The starting design is a 121-residue nanobody directed against the bacterial CRISPR-associated endoribonuclease Cas2, and it sits mainly against the target's β-strands. All structures and binding outcomes described here are computed, not measured.

Target sequence: MYVLVVYDVAVKRIDKIRKLLKRQLNWVQNSVFEGELTSAGFEAMKKAISRVIKKDEDSVLIYKIKDEKWVNKTVIGLEKADTKNFL

Starting nanobody: DVQLQESGGGSVQAGGSLTLSCTASGLDGSPLLDGWYRQAPGKERELIATIILEDYAMYKDSVQGRFIITRDNTGDNTKSTVTLQMNRLKPEDTAVYYCNTRELGSGTTTWGQGTRVTVSS

The two are predicted to dock like this:
Amino acid sequence: MYVLVVYDVAVKRIDKIRKLLKRQLNWVQNSVFEGELTSAGFEAMKKAISRVIKKDEDSVLIYKIKDEKWVNKTVIGLEKADTKNFL
Amino acid sequence: DVQLQESGGGSVQAGGSLTLSCTASGLDGSPLLDGWYRQAPGKERELIATIILEDYAMYKDSVQGRFIITRDNTGDNTKSTVTLQMNRLKPEDTAVYYCNTRELGSGTTTWGQGTRVTVSS
């Protein structure tokens, strides 16, 4: 599956989240990573993100792109409307 | 091939507004990640706004609250227009502004040629 990961994470945790995402995904731009994952890789990534972030402060949005027209969104942490910023 | 056309640049006095447009054609129907970048003289190009699909926008702190990125979602999949509304412009916003479009399915990124914005004191 192809995923896009967008994060809004506190400065003190940014290095950890970037290192975690770099292991499986490619950097696209500030706060955005993308790439191909297996289903097992996707579940492992979600667990790793959950262990790094502080859910009442941070937000991670994951878009799964199954084909050209089909996108699923998952949010870990705060809903995007409350936390939309570049860092 | 994807073609990008930027427009809307120009000169304005501090406190003024400008609207930039970026029109993409030749799209493959993929979900889109679009961005506006700017490059001031002697500085590195910086990402200032991004929009994911029509769903999620993010801004650099220096423009948040002043700039608004939107995408036009007309029913035609062959064309997409991304707009950057720039309000309360400051002299430090003077730069060449570039849009890009990334087709997420293919991973193809296309850049515009740039449009100049000058903000006078």
């Amino acid at each position: 599956m192809y995923v896009l990961v967008v994060y809004d994470v506190a400065v003190k945790r940014i290095d950890k989240i970037r290192k975690l995402l770099k292991r499986q995904l490619n950097w696209v731009q500030n706060s955005v990573f993308e790439g191909e994952l297996t289903s097992a890789g996707f579940e492992a990534m979600k667990k790793a993100i959950s262990r790094v972030i502080k859910k009442d402060e941070d937000s991670v949005l994951i878009y799964k792109i199954k084909d050209e027209k089909w996108v699923n969104k998952t949010v870990i942490g705060l809903e995007k409307a409350d936390t939309k910023n570049f860092l | 091939d994807v073609q990008l056309q930027e427009s809307g640049g120009g000169s304005v006095q501090a406190g003024g507004s400008l609207t930039l447009s970026c029109t993409a054609s030749g799209l493959d129907g993929s979900p889109l990640l679009d961005g506006w970048y700017r490059q001031a003289p002697g500085k590195e190009r910086e990402l200032i706004a991004t929009i994911i699909l029509e769903d999620y926008a993010m801004y650099k702190d220096s423009v948040q609250g002043r700039f608004i990125i939107t995408r036009d979602n007309t029913g035609d999949n062959t064309k997409s227009t991304v707009t950057l509304q720039m309000n309360r412009l400051k002299p430090e916003d003077t730069a060449v502004y570039y849009c890009n479009t990334r087709e997420l399915g293919s991973g193809t990124t296309t850049w515009g040629q740039g449009t100049r914005v000058t903000v006078s004191s």

Residues are numbered sequentially along each chain, not by an antibody scheme. The binder's CDR2 lays Ile52, Leu53, Tyr56 and Met58 over a largely hydrophobic surface that includes target Leu4, Val6, Leu61 and Tyr63. CDR1 contributes Pro31, while Arg102 in CDR3 pairs with target Glu34. Each variant is compared with the working design, the best so far.

With the starting design as the baseline, S30K+M58S lowers predicted affinity. Binder Ser30 only grazes target Glu68, whereas Met58 rests against target Val6, Ser31, Asn85 and Phe86. The variant has no reliable pose. Lost methionine packing is a plausible cause, but the two replacements cannot be separated.

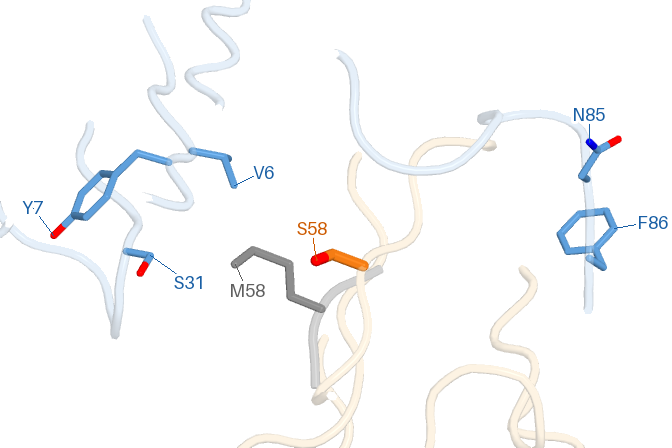
M58S near target Val6, Ser31 and Phe86, with the old side chain gray, the new one orange and target residues blue. The close-ups each come from a single predicted structure, whose polar contacts are dashed; the text follows the consensus of the predictions, so the two can differ.

In a word, the prediction for L53Y is worse. Binder Leu53 lies against target Tyr63 and Val71, and with tyrosine the binder's placement becomes uncertain. The site may not accommodate a rigid ring.

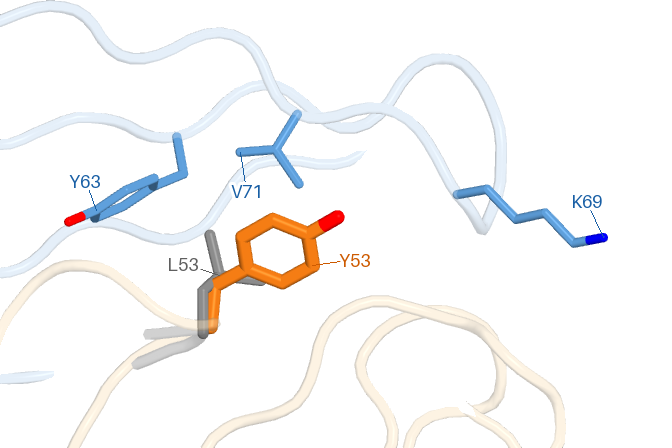
L53Y beside target Tyr63, Lys69 and Val71.

Introducing L33V+I52A sharply decreases predicted affinity. Binder Leu33 in CDR1 meets the target only lightly, but Ile52 covers target Leu4, Val6 and Tyr63. Shortening both leaves no dependable pose, perhaps because this surface is underfilled.

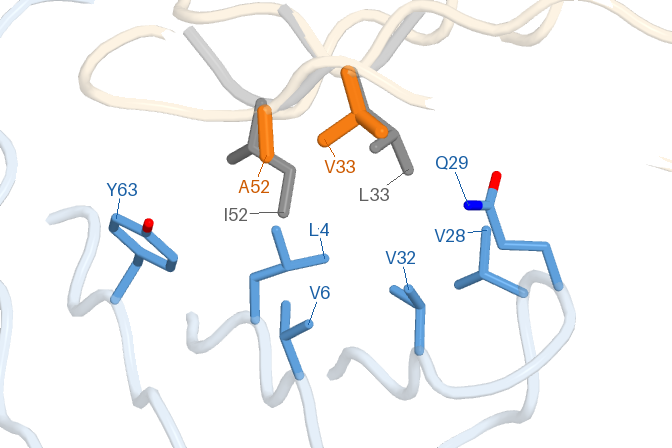
L33V+I52A overlaid on the earlier pose, near target Leu4, Val6 and Tyr63.

The effect of D55G+Y56P on modelled binding is strongly detrimental. Binder Asp55 forms salt bridges with target Lys73 and Lys80, and Tyr56 packs against target Val6, Leu61, Lys80 and Lys84. The variant, which cannot be placed confidently, gives up both charge and ring, and may also reshape CDR2.

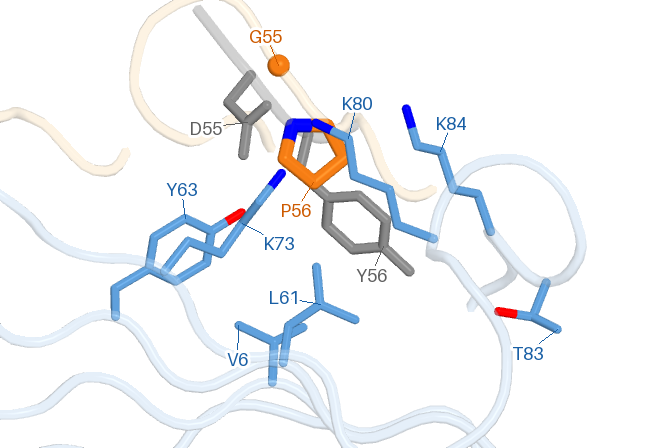
D55G+Y56P overlaid on the earlier pose, near target Val6, Leu61, Lys73 and Lys80.

Relative to the working design, D55Y lowers expected affinity. Tyrosine finds no lasting partner to replace the aspartate's salt bridges or its hydrogen bond to target Tyr63, which probably explains the decline. Binder Pro31 also loses target Val71.

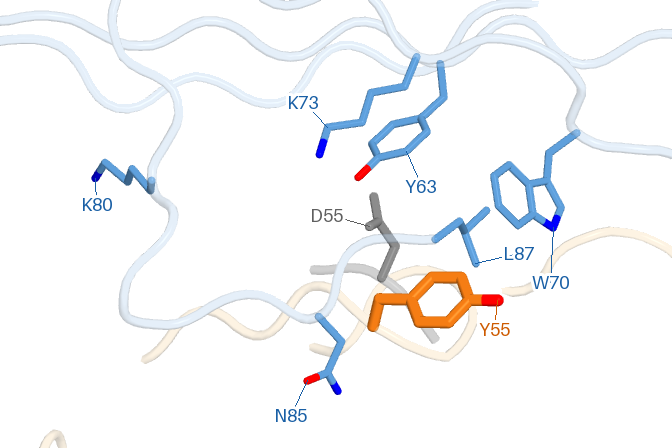
D55Y with target Tyr63, Lys73 and Lys80.

Put briefly, the prediction for L33R+L53E is much worse. Binder Leu33 skirts target Leu4 and Val32, Leu53 leans on target Tyr63 and Val71, and no convincing pose survives their replacement. Burying charges against such nonpolar neighbors is likely to be costly.

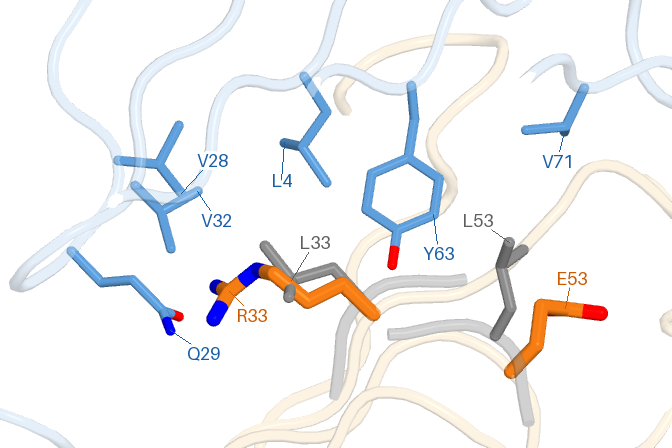
L33R+L53E overlaid on the earlier pose, near target Leu4, Val32, Tyr63 and Val71.

Introducing R102Y greatly decreases computed affinity. It removes the salt bridge between binder Arg102 and target Glu34. With no reliable pose, what tyrosine does in this setting cannot be seen.

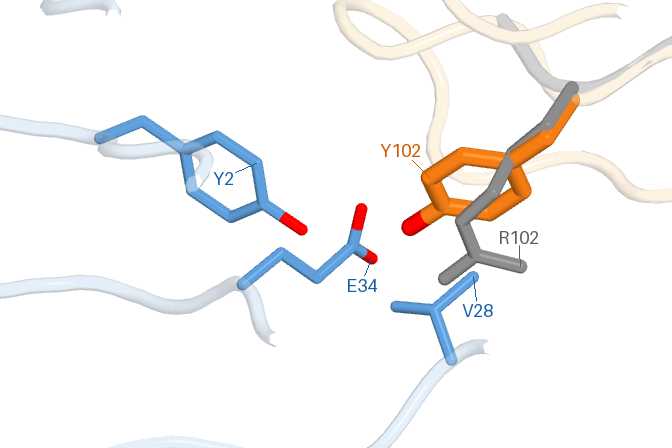
R102Y overlaid on the earlier pose, near target Tyr2, Val28 and Glu34.

The effect of L33I+L104V on predicted binding is favorable. Binder Ile33 packs against target Leu4, which Leu33 only brushed, while Val104 makes lighter contact than Leu104 did with target Leu4 and Ile65. Elsewhere, binder Leu53 gains target Leu4 and Trp70, and Met58 gains target Asp8. Binder Ile52 loses target Leu4 and Tyr63, and Pro31 loses target Val71. The benefit may come from this repacking, though neither replacement can be credited alone. Both enter the working design.

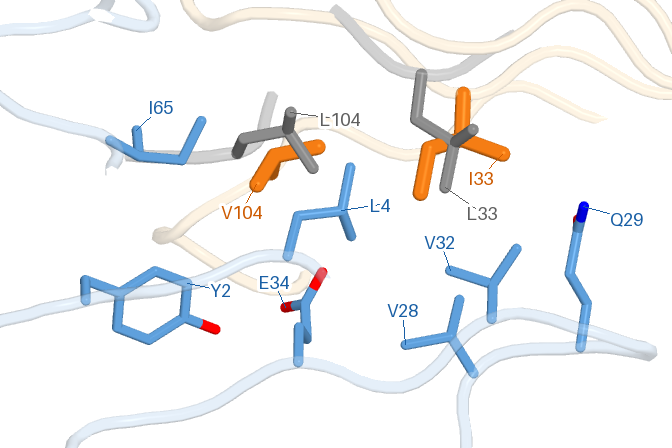
L33I+L104V among target Tyr2, Leu4, Glu34 and Ile65.

Against this new baseline, T50R+Y56H lowers predicted affinity steeply. Binder Thr50 hydrogen-bonds to target Gln29, and Tyr56 covers target Val6 and Leu61. The variant lacks a trustworthy pose; arginine may crowd the first site, or histidine may be too polar for the second.

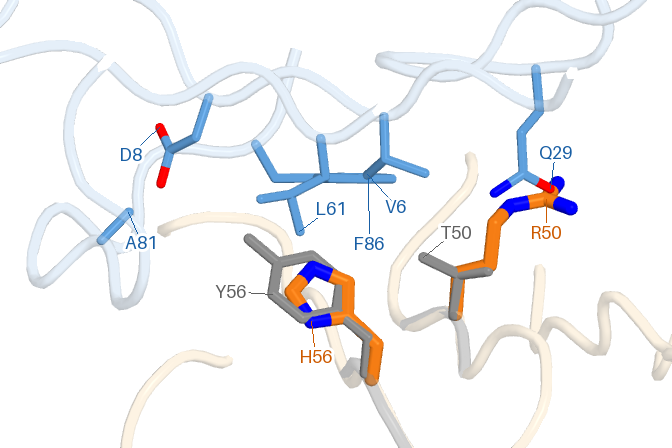
T50R+Y56H overlaid on the earlier pose, near target Val6, Gln29 and Leu61.

The computed verdict on I33M+Y56W is far worse. Binder Ile33, on target Leu4, becomes a flexible unbranched chain, and Tyr56, on target Val6 and Leu61, becomes a larger ring. No clear pose emerges, suggesting that hydrophobicity without a matching shape is insufficient at one or both sites.

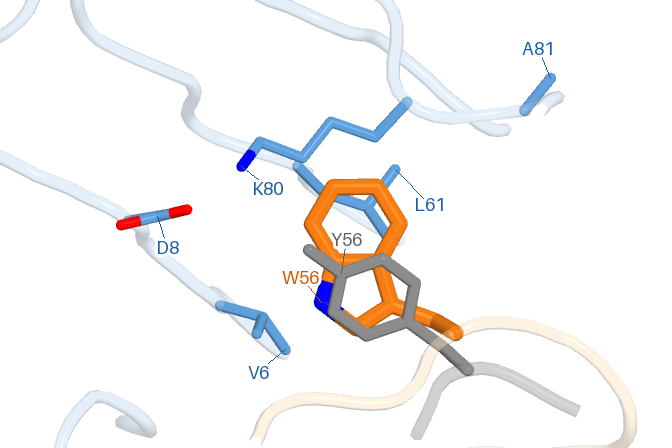
Y56W beside target Val6, Asp8 and Leu61.

Introducing R102Y into the current working design increases predicted affinity. Binder Arg102 packs against target Val28 and forms a salt bridge with target Glu34. Tyrosine packs against both and hydrogen-bonds to the glutamate, so that charge keeps a polar partner. The same replacement fared far worse before L33I+L104V, which may have seated the binder in a way that suits the ring. A replacement's value can thus depend on its background. R102Y is carried forward.

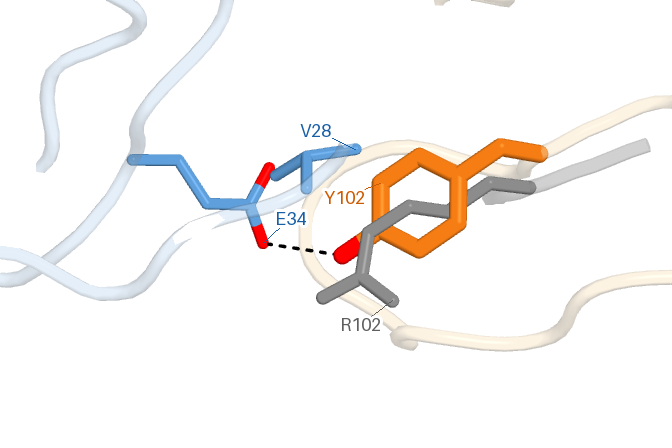
R102Y with target Val28 and Glu34.

The effect of G29T+G107R on modelled binding is roughly neutral. Where the glycines offered little, binder Thr29 hydrogen-bonds to target Glu68, and Arg107 lies against target Asn26 and Glu34. Binder Asp61, however, loses target Phe86. Added contacts need not yield a net gain, and neither replacement is kept.

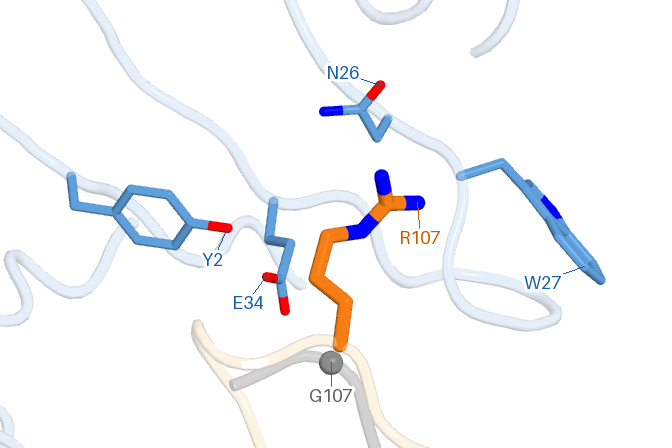
G107R near target Asn26, Trp27 and Glu34.

Compared with the working design, P31L markedly lowers expected affinity. Binder Pro31 sits against target Glu68 and Lys69, and leucine leaves the pose unresolved. Proline's compact ring may fit here or hold CDR1 in shape.

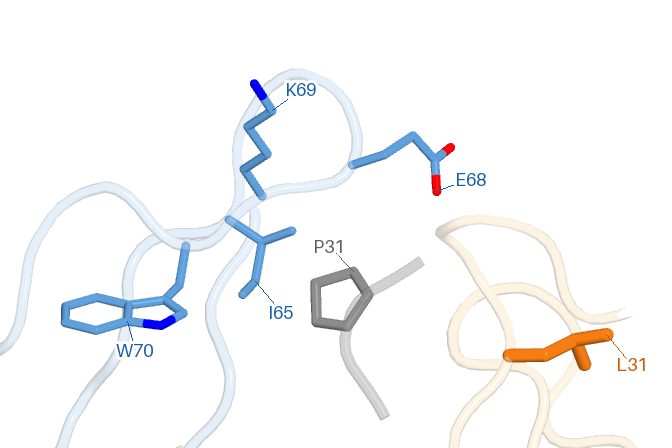
P31L overlaid on the earlier pose, near target Glu68 and Lys69.

In short, Y56R is predicted to be much worse. It substitutes a flexible, charged chain for the ring covering target Val6 and Leu61, and no credible pose results. This single replacement supports what the paired ones could only suggest, that the patch suits tyrosine.

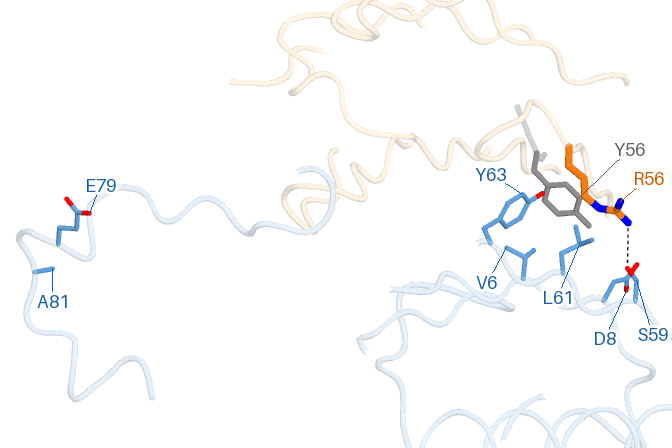
Y56R among target Val6, Asp8, Leu61 and Tyr63.

Introducing P31A severely decreases computed affinity. The proline against target Glu68 and Lys69 is removed, and placement is again uncertain. Since a small side chain fares as poorly as a large one in broad terms, proline's ring probably matters more than size alone.

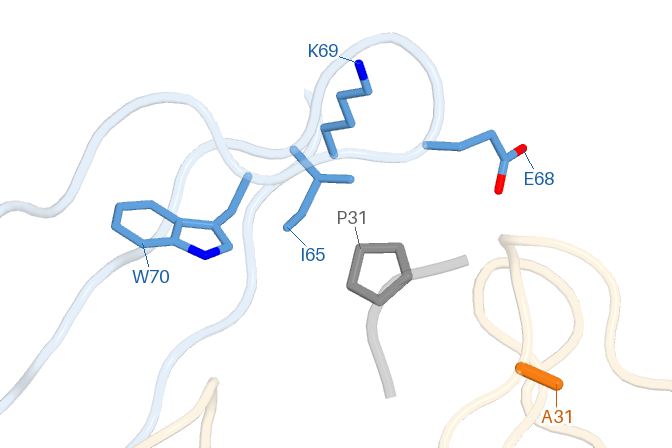
P31A overlaid on the earlier pose, near target Glu68 and Lys69.

The effect of I52V on predicted binding is detrimental. Binder Ile52 presses on target Val6, whereas valine only skims target Leu4, Val6 and Val32. Losing a single carbon appears sufficient to loosen the fit.

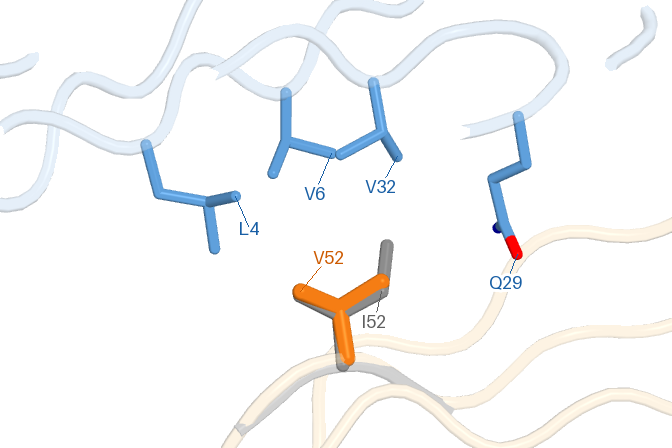
I52V with target Leu4, Val6 and Val32.

With the working design as the baseline, L53F greatly lowers modelled affinity. Binder Leu53 nestles among target Leu4, Tyr63 and Trp70, while the variant has no well-defined pose. As with tyrosine, a flat ring seems a poor substitute for the branched chain.

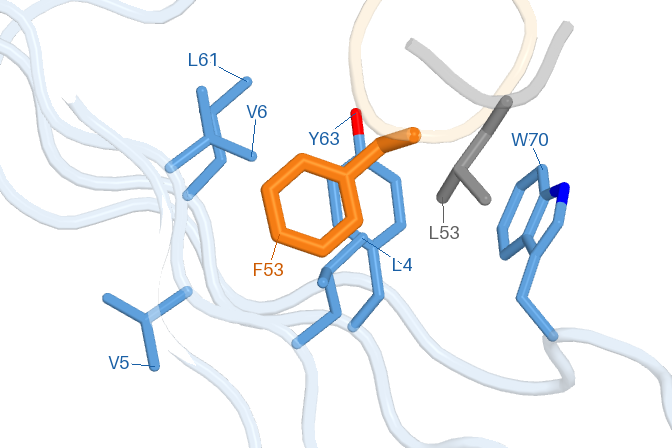
L53F overlaid on the earlier pose, near target Leu4, Tyr63 and Trp70.

In a word, the prediction for E54V is worse. Binder Glu54 both packs against and hydrogen-bonds to target Trp70. Valine hardly reaches that residue and its side chain cannot accept a hydrogen bond, which likely accounts for the loss.

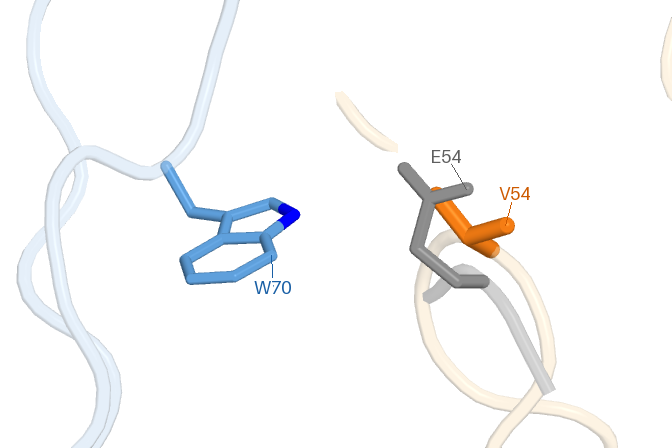
E54V beside target Trp70.

The best design overall is L33I+R102Y+L104V. It is predicted to bind far better than the starting design, although confidence in its modelled interface is only moderate.

Final sequence: DVQLQESGGGSVQAGGSLTLSCTASGLDGSPLIDGWYRQAPGKERELIATIILEDYAMYKDSVQGRFIITRDNTGDNTKSTVTLQMNRLKPEDTAVYYCNTYEVGSGTTTWGQGTRVTVSS

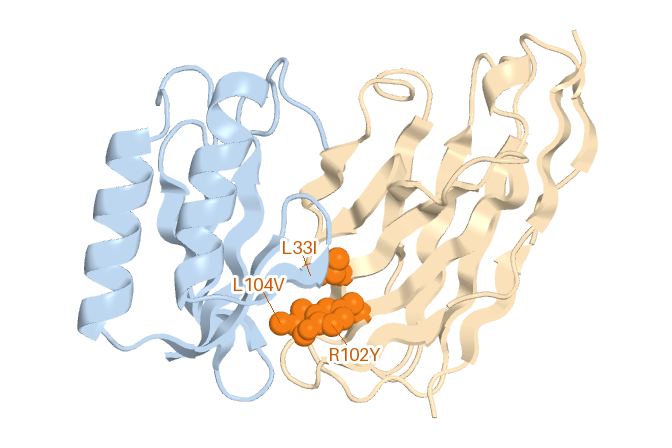
The final complex, with the target pale blue, the binder pale orange and side chains that differ from the start as orange spheres.

The predictions favor a binder that covers the hydrophobic strands of Cas2 with closely fitted side chains: Ile52 on target Val6, Leu53 among target Leu4, Tyr63 and Trp70, and Tyr56 across target Val6 and Leu61. Binder Ile33 and Val104, favored as a pair, meet target Leu4 and Ile65, respectively. Around this center, the preferred design retains Pro31 in CDR1 and supplies hydrogen bonds from Thr50 to target Gln29, Glu54 to target Trp70, and Tyr102 to target Glu34. That tyrosine is favored only in the background containing Ile33 and Val104.

The predictions disfavor shortening binder residue 52, placing aromatic rings at 53 or 55, putting arginine at 56, trading Glu54 for a short nonpolar chain, and replacing Pro31. On this surface, they reward matching shape more than added bulk or extra peripheral contacts.